Mutations in a nanobody designed against FliT

A tryptophan on a helical face of the flagellar protein FliT from Oceanidesulfovibrio was the most distinctive residue of the site studied here. Leucines, glutamines and charged side chains surrounded it. All structures, contacts and judgments of binding below came from prediction, and none was measured.

The target sequence, possibly a single domain of the protein, was: MPSADPETLLNHALDVADRELAFLMEGQVDEAAALAEDRAQLIEGAWKAGTLQELKPLREKLVQLQSMQGRLTEEARKLHAQVRDELARSRQESRRHAGYGNSLKTTPSFTRFLSKRG

The starting binder, a 125-residue nanobody, was: QVQLVESGGGSVQAGGSLRLSCVASGDTFSILLLGWFRQAPGKEREGVAALFAKTGSTYYADSVKGRFTVSLDNAKNTVYLQMNSLKPEDTALYYCAALLKEPDPDSPNEDWDYWGQGTQVTVSA

This is the structural model for those sequences.
Amino acid sequence: MPSADPETLLNHALDVADRELAFLMEGQVDEAAALAEDRAQLIEGAWKAGTLQELKPLREKLVQLQSMQGRLTEEARKLHAQVRDELARSRQESRRHAGYGNSLKTTPSFTRFLSKRG
Amino acid sequence: QVQLVESGGGSVQAGGSLRLSCVASGDTFSILLLGWFRQAPGKEREGVAALFAKTGSTYYADSVKGRFTVSLDNAKNTVYLQMNSLKPEDTALYYCAALLKEPDPDSPNEDWDYWGQGTQVTVSA
């Protein structure tokens, strides 16, 4: 963990959030989940590293992080729904082709995206 | 303007539990963060836990992580601090605080915009 000041940690968390969003929009679940963990650790680090007096001048960054959290949650929800739909469709097709023993070759990757607690 | 009123403090033996409440009133839609702080005699005030009012994301000091849980009931405008496995070093005056989305010109020169009066928690060995 870097011993950087809270502003540096929050700036880094915003950069990570931007990259996390890009991966979610590209459907790259595992990469987004790893970044979500990094972002959570950076925000918690800023909380621990600063006395709480240092967070008041970072108000605008905290507002941006709250807004980005909402966007990331919504995109993760959309991706999870798409994966569930594809998995359900794949299982239905496998049952219809059971006479030949075939199954779909593709299995959607599924990982945890985002945690409120980090 | 936001008002914060804490309650739920008291005395408990080590290993016990308490739940603190903080009722927010006034312009509560302007709140960005709600937090709990504490100050023991002779020590600096320290942050205990915080949450983002809109998303519910929570953050904790290392000394309380795994033992304390902060939560928000939006319907009641009440933030809670559930304190489990209490230790004598948790003895302190506990404060609720709010940080607004926009600077409040009436805010004092404190870190956060509004503070409650505090509720005492005493944990005996």
């Amino acid at each position: 963990m870097p011993s950087a000041d809270p502003e540096t940690l929050l700036n880094h968390a915003l950069d990570v959030a931007d990259r996390e969003l890009a991966f979610l929009m590209e459907g790259q679940v595992d990469e987004a989940a790893a970044l979500a963990e990094d972002r959570a650790q950076l925000i918690e680090g800023a909380w621990k590293a600063g006395t709480l007096q240092e967070l008041k001048p970072l108000r605008e960054k905290l507002v941006q992080l709250q807004s980005m959290q909402g966007r990331l949650t919504e995109e993760a929800r959309k991706l999870h729904a798409q994966v569930r739909d594809e998995l359900a469709r794949s299982r239905q097709e496998s049952r219809r082709h059971a006479g030949y023993g075939n199954s779909l070759k593709t299995t959607p990757s599924f990982t945890r995206f985002l945690s409120k607690r980090g | 303007q936001v008002q914060l009123v804490e309650s739920g403090g008291g005395s408990v033996q080590a290993g016990g539990s308490l739940r603190l409440s903080c009722v927010a009133s006034g312009d509560t839609f302007s709140i960005l963060l709600l937090g709990w702080f504490r100050q023991a005699p002779g020590k600096e005030r320290e942050g205990v836990a915080a949450l983002f009012a809109k998303t519910g994301s929570t953050y904790y000091a290392d000394s309380v992580k795994g033992r304390f849980t902060v939560s928000l009931d939006n319907a009641k405008n009440t933030v809670y601090l559930q304190m489990n496995s209490l230790k004598p070093e948790d003895t302190a005056l506990y404060y609720c605080a709010a940080l607004l989305k926009e600077p409040d010109p009436d805010s004092p020169n404190e870190d956060w915009d509004y503070w409650g009066q505090g509720t005492q928690v005493t944990v005996s060995a």

Residues are numbered sequentially along each chain, not by an antibody scheme. In the starting model, the binder's CDR1 lay against target L62, V63 and Q66, and CDR2 reached from target I43 and the tryptophan, W47, to Q69. CDR3 met target L52, Q53, K56 and R59, while framework residues D62 and K65 formed salt bridges with target K48 and E44. At each step a script mutated the best binder so far, called the parent, and the variant was compared with it.

Step 1 combined Y59D/P103G/D111K. Binder Y59 had packed on target I43, E44 and W47, P103 had rested on target R59, and D111 had contacted target L52 and Q53. The variant was a far poorer predicted binder than the start. No reliable complex emerged. An acid beside target E44 and a lysine near target K56 may have been repelled, but the effects could not be separated.

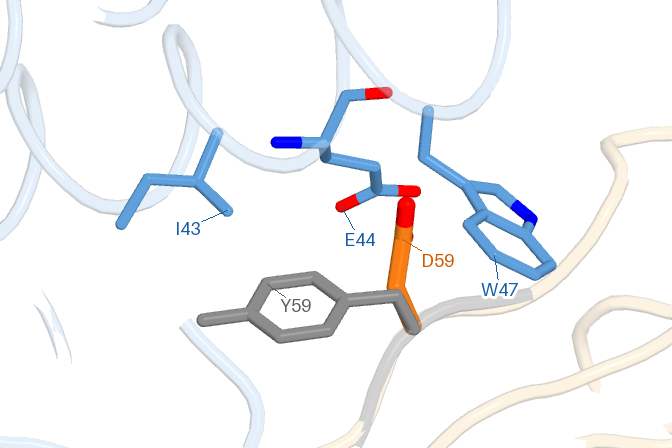
Y59D laid onto the parent's pose, with the old side chain gray, the new one orange and target I43, E44 and W47 blue. In every panel, a dashed line is a polar contact in that particular model; the discussion ignores those that don't recur across predictions.

Step 2 changed the same tyrosine alone, as Y59N. This variant underperformed in silico. Asparagine kept the contact with target W47 but lost I43 and E44, and the backbone hydrogen bond from binder K54 to target Q66 disappeared. A short polar side chain probably covered too little of this patch.

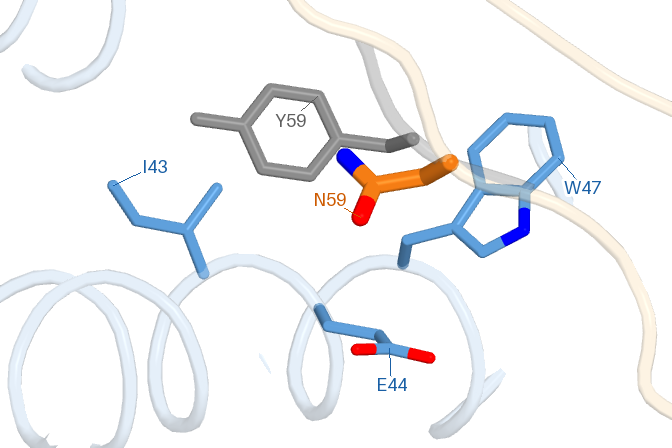
Y59N with target I43, E44 and W47.

In step 3, S57D replaced a CDR2 serine that hydrogen-bonded to target Q69. The result was a better predicted binder and became the parent. Aspartate kept the hydrogen bond and also packed against Q69, presumably because its larger carboxylate met the glutamine more fully while still accepting a bond from the amide.

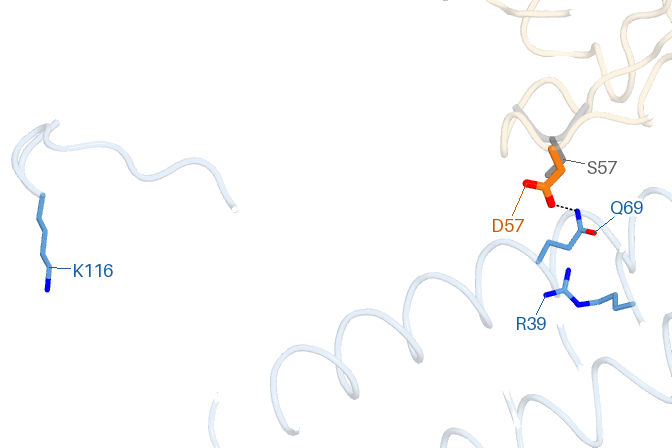
S57D with target R39, Q69 and K116.

Step 4 introduced A50V/L99W/D113S. Binder A50 had touched target W47, L99 had packed on target K56, and D113 had formed salt bridges with target K56 and R59. The combination was a poorer predicted binder. The pose shifted: valine stayed on W47, the new tryptophan lay on target L52, and serine found no stable partner. Added bulk or the lost charge pairing could have been responsible.

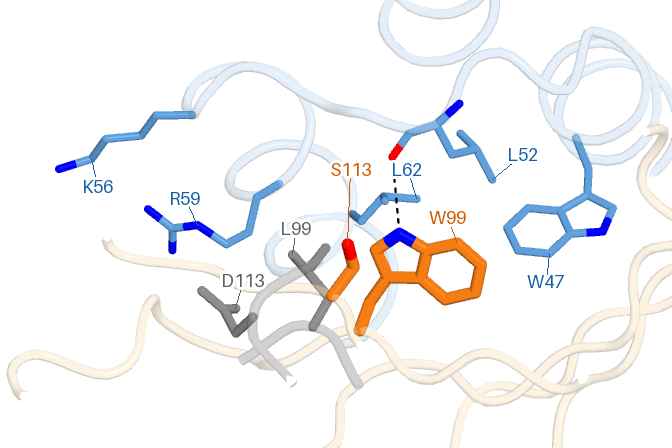
L99W and D113S with target W47, L52, K56, R59 and L62.

Step 5 tested Y59M. In this parent, the tyrosine packed on target I43, E44 and W47 and also hydrogen-bonded to target Q69. The variant outperformed the parent in silico and was carried forward. Methionine gave up the hydrogen bond but kept the packing, and binder F52 now reached target I43, although D113 lost its salt bridge to target K56. A long, flexible, nonpolar chain apparently covered the surface that asparagine could not, perhaps while leaving more room for F52.

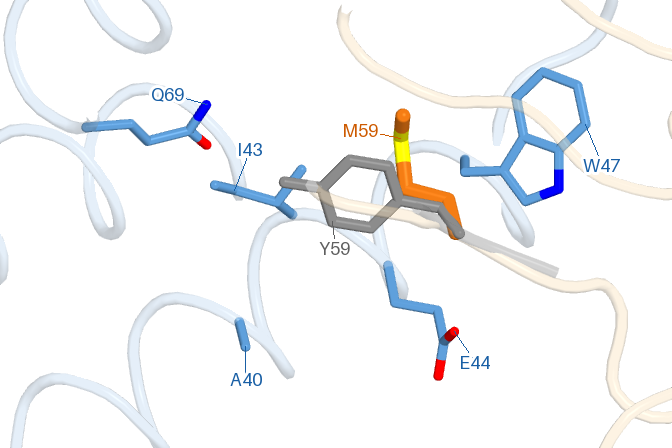
Y59M with target A40, I43, E44, W47 and Q69.

T55F, in step 6, changed a CDR2 threonine that packed on target Q69 and hydrogen-bonded to it. The mutation made a poorer predicted binder. Phenylalanine lay on target Q69 and G70 without the hydrogen bond, and binder F52 lost contact with I43 and Q69. A new salt bridge between binder D57 and target R39 did not compensate. The ring probably crowded a spot better suited to a small polar residue.

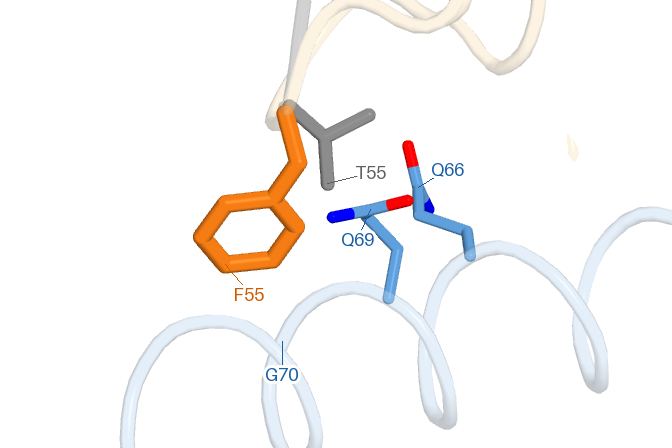
T55F with target Q66, Q69 and G70.

Step 7 applied F52P/T55S/E102Q. Binder F52 had spanned target I43, L62, Q66 and Q69, T55 had bonded to Q69, and E102 had only grazed target R59. In silico, the variant underperformed by a wide margin. Proline made no lasting contact, serine hardly reached Q69, and glutamine remained marginal. Binder K54, D57 and M59 also lost contacts. Removing the ring may have unsettled CDR2 as a whole, though it was not the only change.

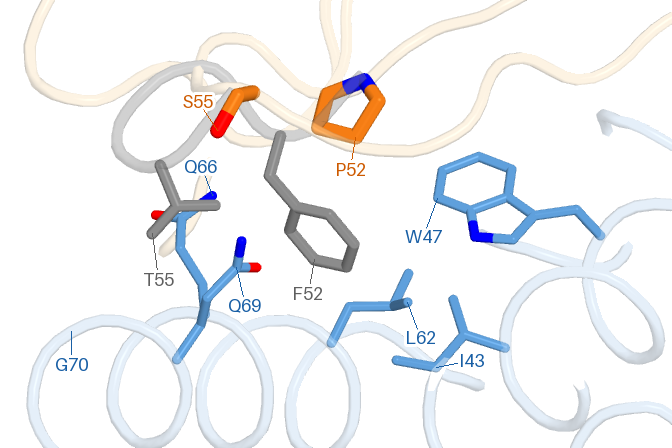
F52P and T55S with target I43, W47, L62, Q66 and Q69.

Step 8 made W112Y, at a CDR3 tryptophan that lightly brushed target W47, L52, L55 and K56. The variant was a poorer predicted binder. Tyrosine packed on target R59 and hydrogen-bonded to it, while binder L100, P103 and D113 lost their contacts with that arginine. Despite new bonds from binder K101 and D113, the tyrosine seemed to have displaced a more favorable arrangement around R59.

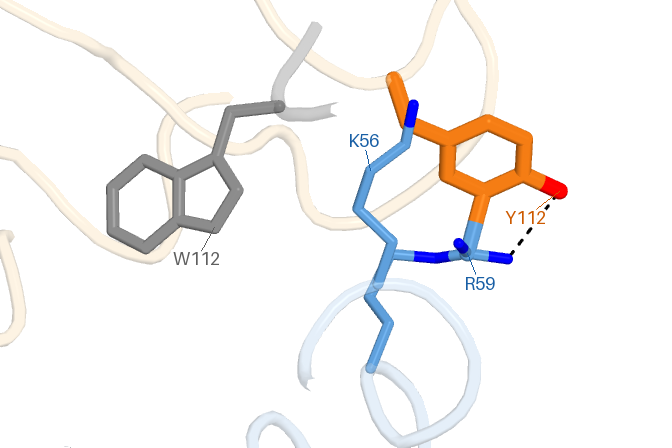
W112Y with target K56 and R59, the parent laid onto the variant's pose.

Step 9 brought together A50S/N109D/D111H. Binder A50 had packed on target W47, N109 and D111 had made backbone hydrogen bonds to target K56, and D111 had also bonded to target Q53. This variant outperformed its parent in silico and replaced it. Serine added a hydrogen bond to W47, histidine packed on target L52 and Q53 while still bonding to Q53, and D109 had no persistent contact. The new bond and the added packing were both plausible causes, but no single mutation could be credited.

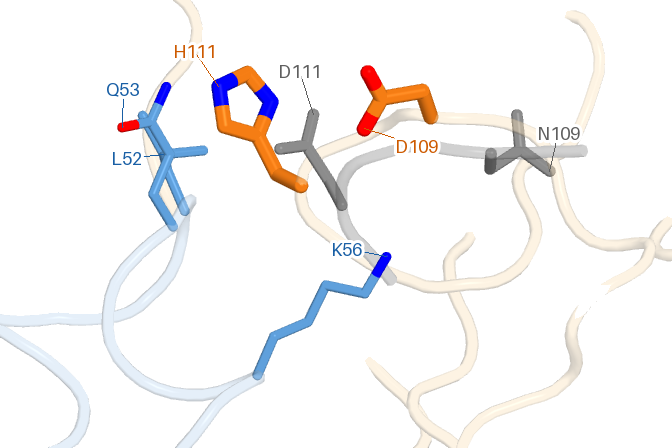
D111H and N109D with target L52, Q53 and K56.

In step 10, K101A shortened a CDR3 lysine that packed on target V63. Predicted binding was essentially unchanged, and the parent was kept. Alanine only skimmed target R59 and V63, and minor contacts shifted elsewhere in the loop. The lysine's packing therefore appeared to contribute little.

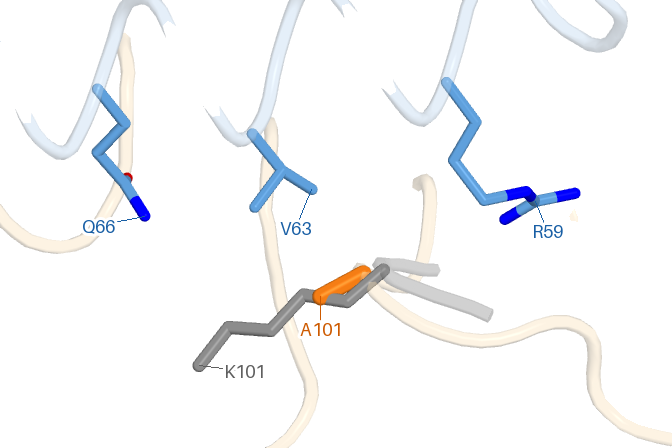
K101A with target R59, V63 and Q66.

Step 11 examined L32I/F52I/K54Q. Binder L32 had packed on target L62, V63 and Q66, F52 had bridged target I43, L62, Q66 and Q69, and K54 had made a backbone hydrogen bond to Q66. A much poorer predicted binder resulted. I32 retained the leucine's contacts, but I52 scarcely reached I43 and L62, and Q54 packed on Q66 without the bond. Binder T55 and D57 also lost interactions with Q69. The pattern suggested, without isolating the cause, that a branched aliphatic chain could not stand in for the ring.

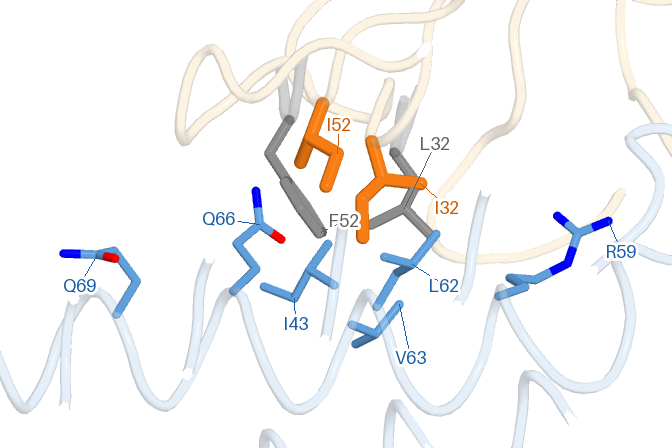
L32I and F52I with target I43, L62, V63, Q66 and Q69.

Step 12 made the single mutation F52D, at the ring lying across target I43, L62, Q66 and Q69. It underperformed severely in silico. The complex could not be modelled with confidence. Aspartate both removed a broad nonpolar surface and put a charge against isoleucine and leucine, which likely explained the loss.

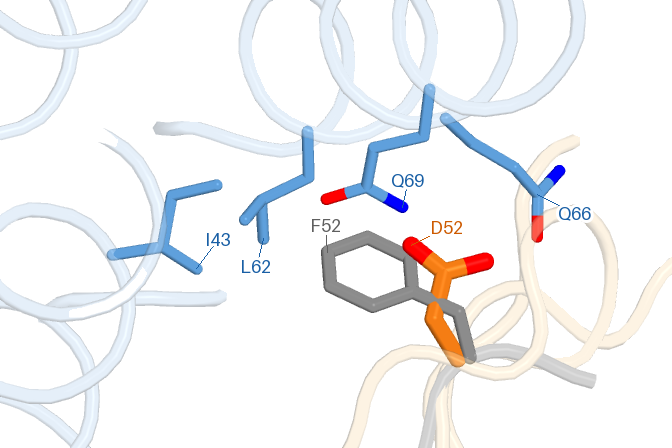
F52D laid onto the parent's pose, with target I43, L62, Q66 and Q69.

Step 13 tested W112Q, where the binder tryptophan now hydrogen-bonded to the backbone of target T51. The variant performed about as well as the parent in silico and was not adopted. Glutamine had no regular target contact, binder H111 lost its packing, and D113 lost its salt bridge to target R59. The contacts did not explain why this cost so little, but the tryptophan itself seemed dispensable.

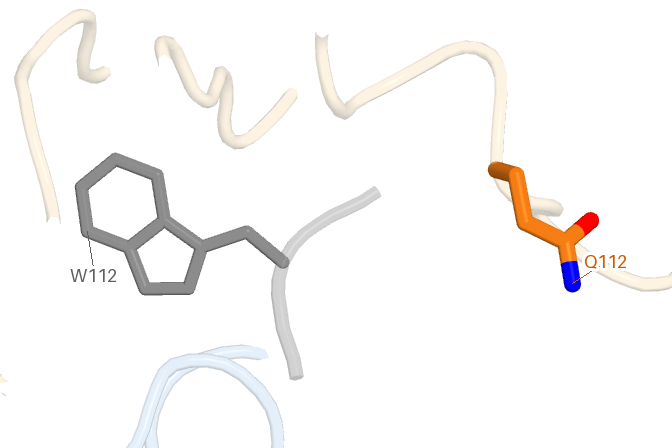
W112Q, with the parent laid onto the variant's pose and no target residue near enough to draw.

S50A/F52L/L100I followed in step 14. Binder S50 had packed on and bonded to target W47, F52 had covered target I43, L62, Q66 and Q69, and L100 had made a backbone hydrogen bond to target R59. The variant was a far poorer predicted binder. Isoleucine preserved the backbone bond, but the pose moved, with the new leucine on W47 and the alanine only just touching target L52 and L55. Binder L32, K54 and T55 lost contacts with Q66 or Q69. The ring, the serine hydroxyl or both may have held CDR2 in register.

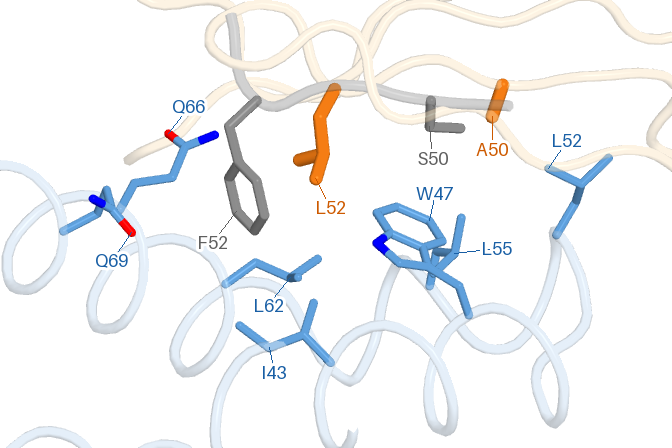
F52L and S50A with target I43, W47, L52, L55, L62, Q66 and Q69.

Step 15 comprised K54I/M59L/E102K. Binder K54 had packed on and bonded to target Q66, M59 had lain across target I43, E44 and W47, and E102 had been at the fringe of target R59. The variant greatly underperformed in silico. With no dependable pose, the cause stayed open. Branched side chains may have fitted CDR2 badly, or the new lysine may have been repelled by R59.

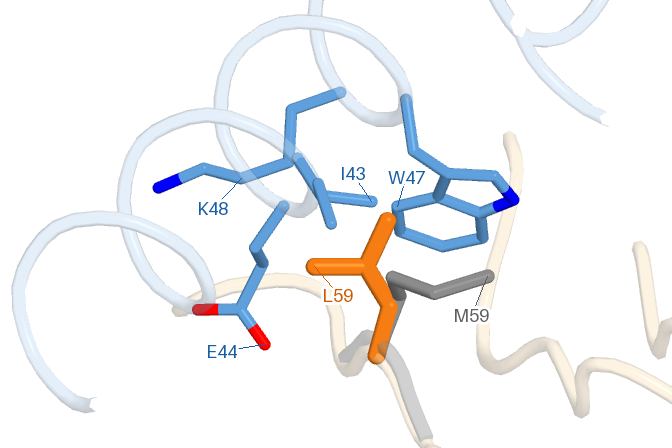
M59L laid onto the parent's pose, with target I43, E44, W47 and K48.

Step 16 introduced L32I/F52Y/D113A. Binder L32 and F52 had shared target L62 and Q66, and D113 had paired with target K56 and R59. This was a much poorer predicted binder. Again, no credible complex was obtained. Since I32 had kept its contacts in step 11, the added hydroxyl at position 52 and the missing acid at 113 were the likelier causes, though neither was tested alone.

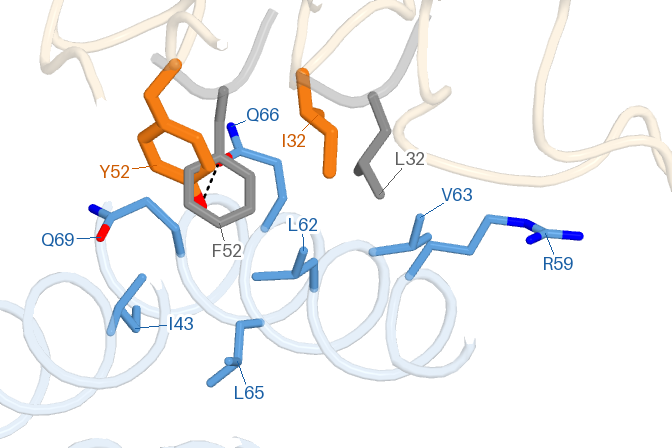
F52Y and L32I with target I43, L62, V63, Q66 and Q69.

In step 17, H111N replaced the histidine that packed on target L52 and Q53 and hydrogen-bonded to Q53. The variant was neither a better nor a poorer predicted binder, so the parent stood. Asparagine kept only the packing on L52, suggesting that the contacts with Q53 mattered little.

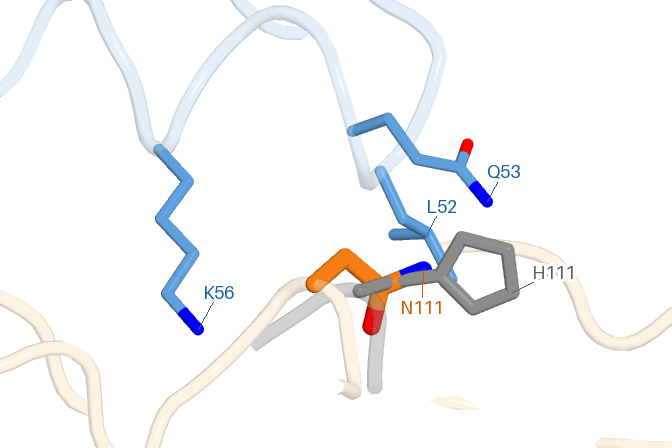
H111N with target L52, Q53 and K56.

The best design was the product of step 9, carrying A50S/S57D/Y59M/N109D/D111H. It was a far better predicted binder than the start, and its interface was modelled with confidence.

Its sequence was: QVQLVESGGGSVQAGGSLRLSCVASGDTFSILLLGWFRQAPGKEREGVASLFAKTGDTMYADSVKGRFTVSLDNAKNTVYLQMNSLKPEDTALYYCAALLKEPDPDSPDEHWDYWGQGTQVTVSA

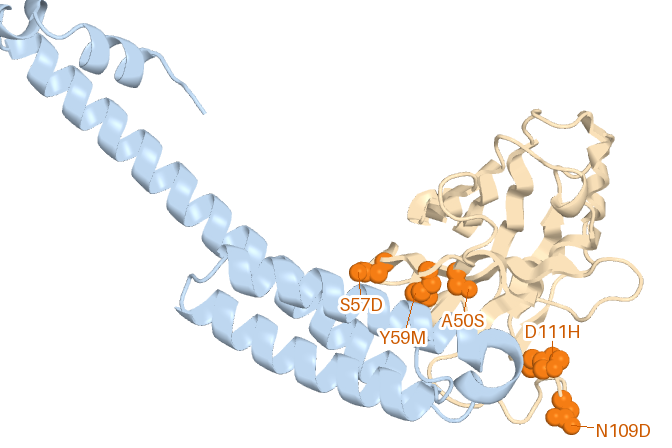
The final complex, with the target pale blue, the binder pale orange and side chains that differ from the start as orange spheres.

Overall, the predictions favored an interface carried by CDR2. They favored phenylalanine at binder position 52, across target I43, L62, Q66 and Q69, and a long, flexible, nonpolar methionine at 59, over target I43, E44 and W47. Small polar residues, T55 and D57, suited target Q69. Serine at 50 offered target W47 a hydrogen bond, although its benefit was never isolated. Around this core, the best model kept binder L32 on target L62, V63 and Q66, and paired binder D62 with target K48, K65 with target E44, and D113 with target K56 and R59. Binder positions 101, 111 and 112 tolerated alanine, asparagine and glutamine, respectively.

The predictions disfavored a short polar residue at binder position 59, a bulky ring at 55 and a tyrosine at 112 competing for target R59. Both variants lacking the acid at 113 also underperformed in silico, though each carried other mutations. Above all, every variant without F52 was a far poorer predicted binder, including the one in which only that residue changed.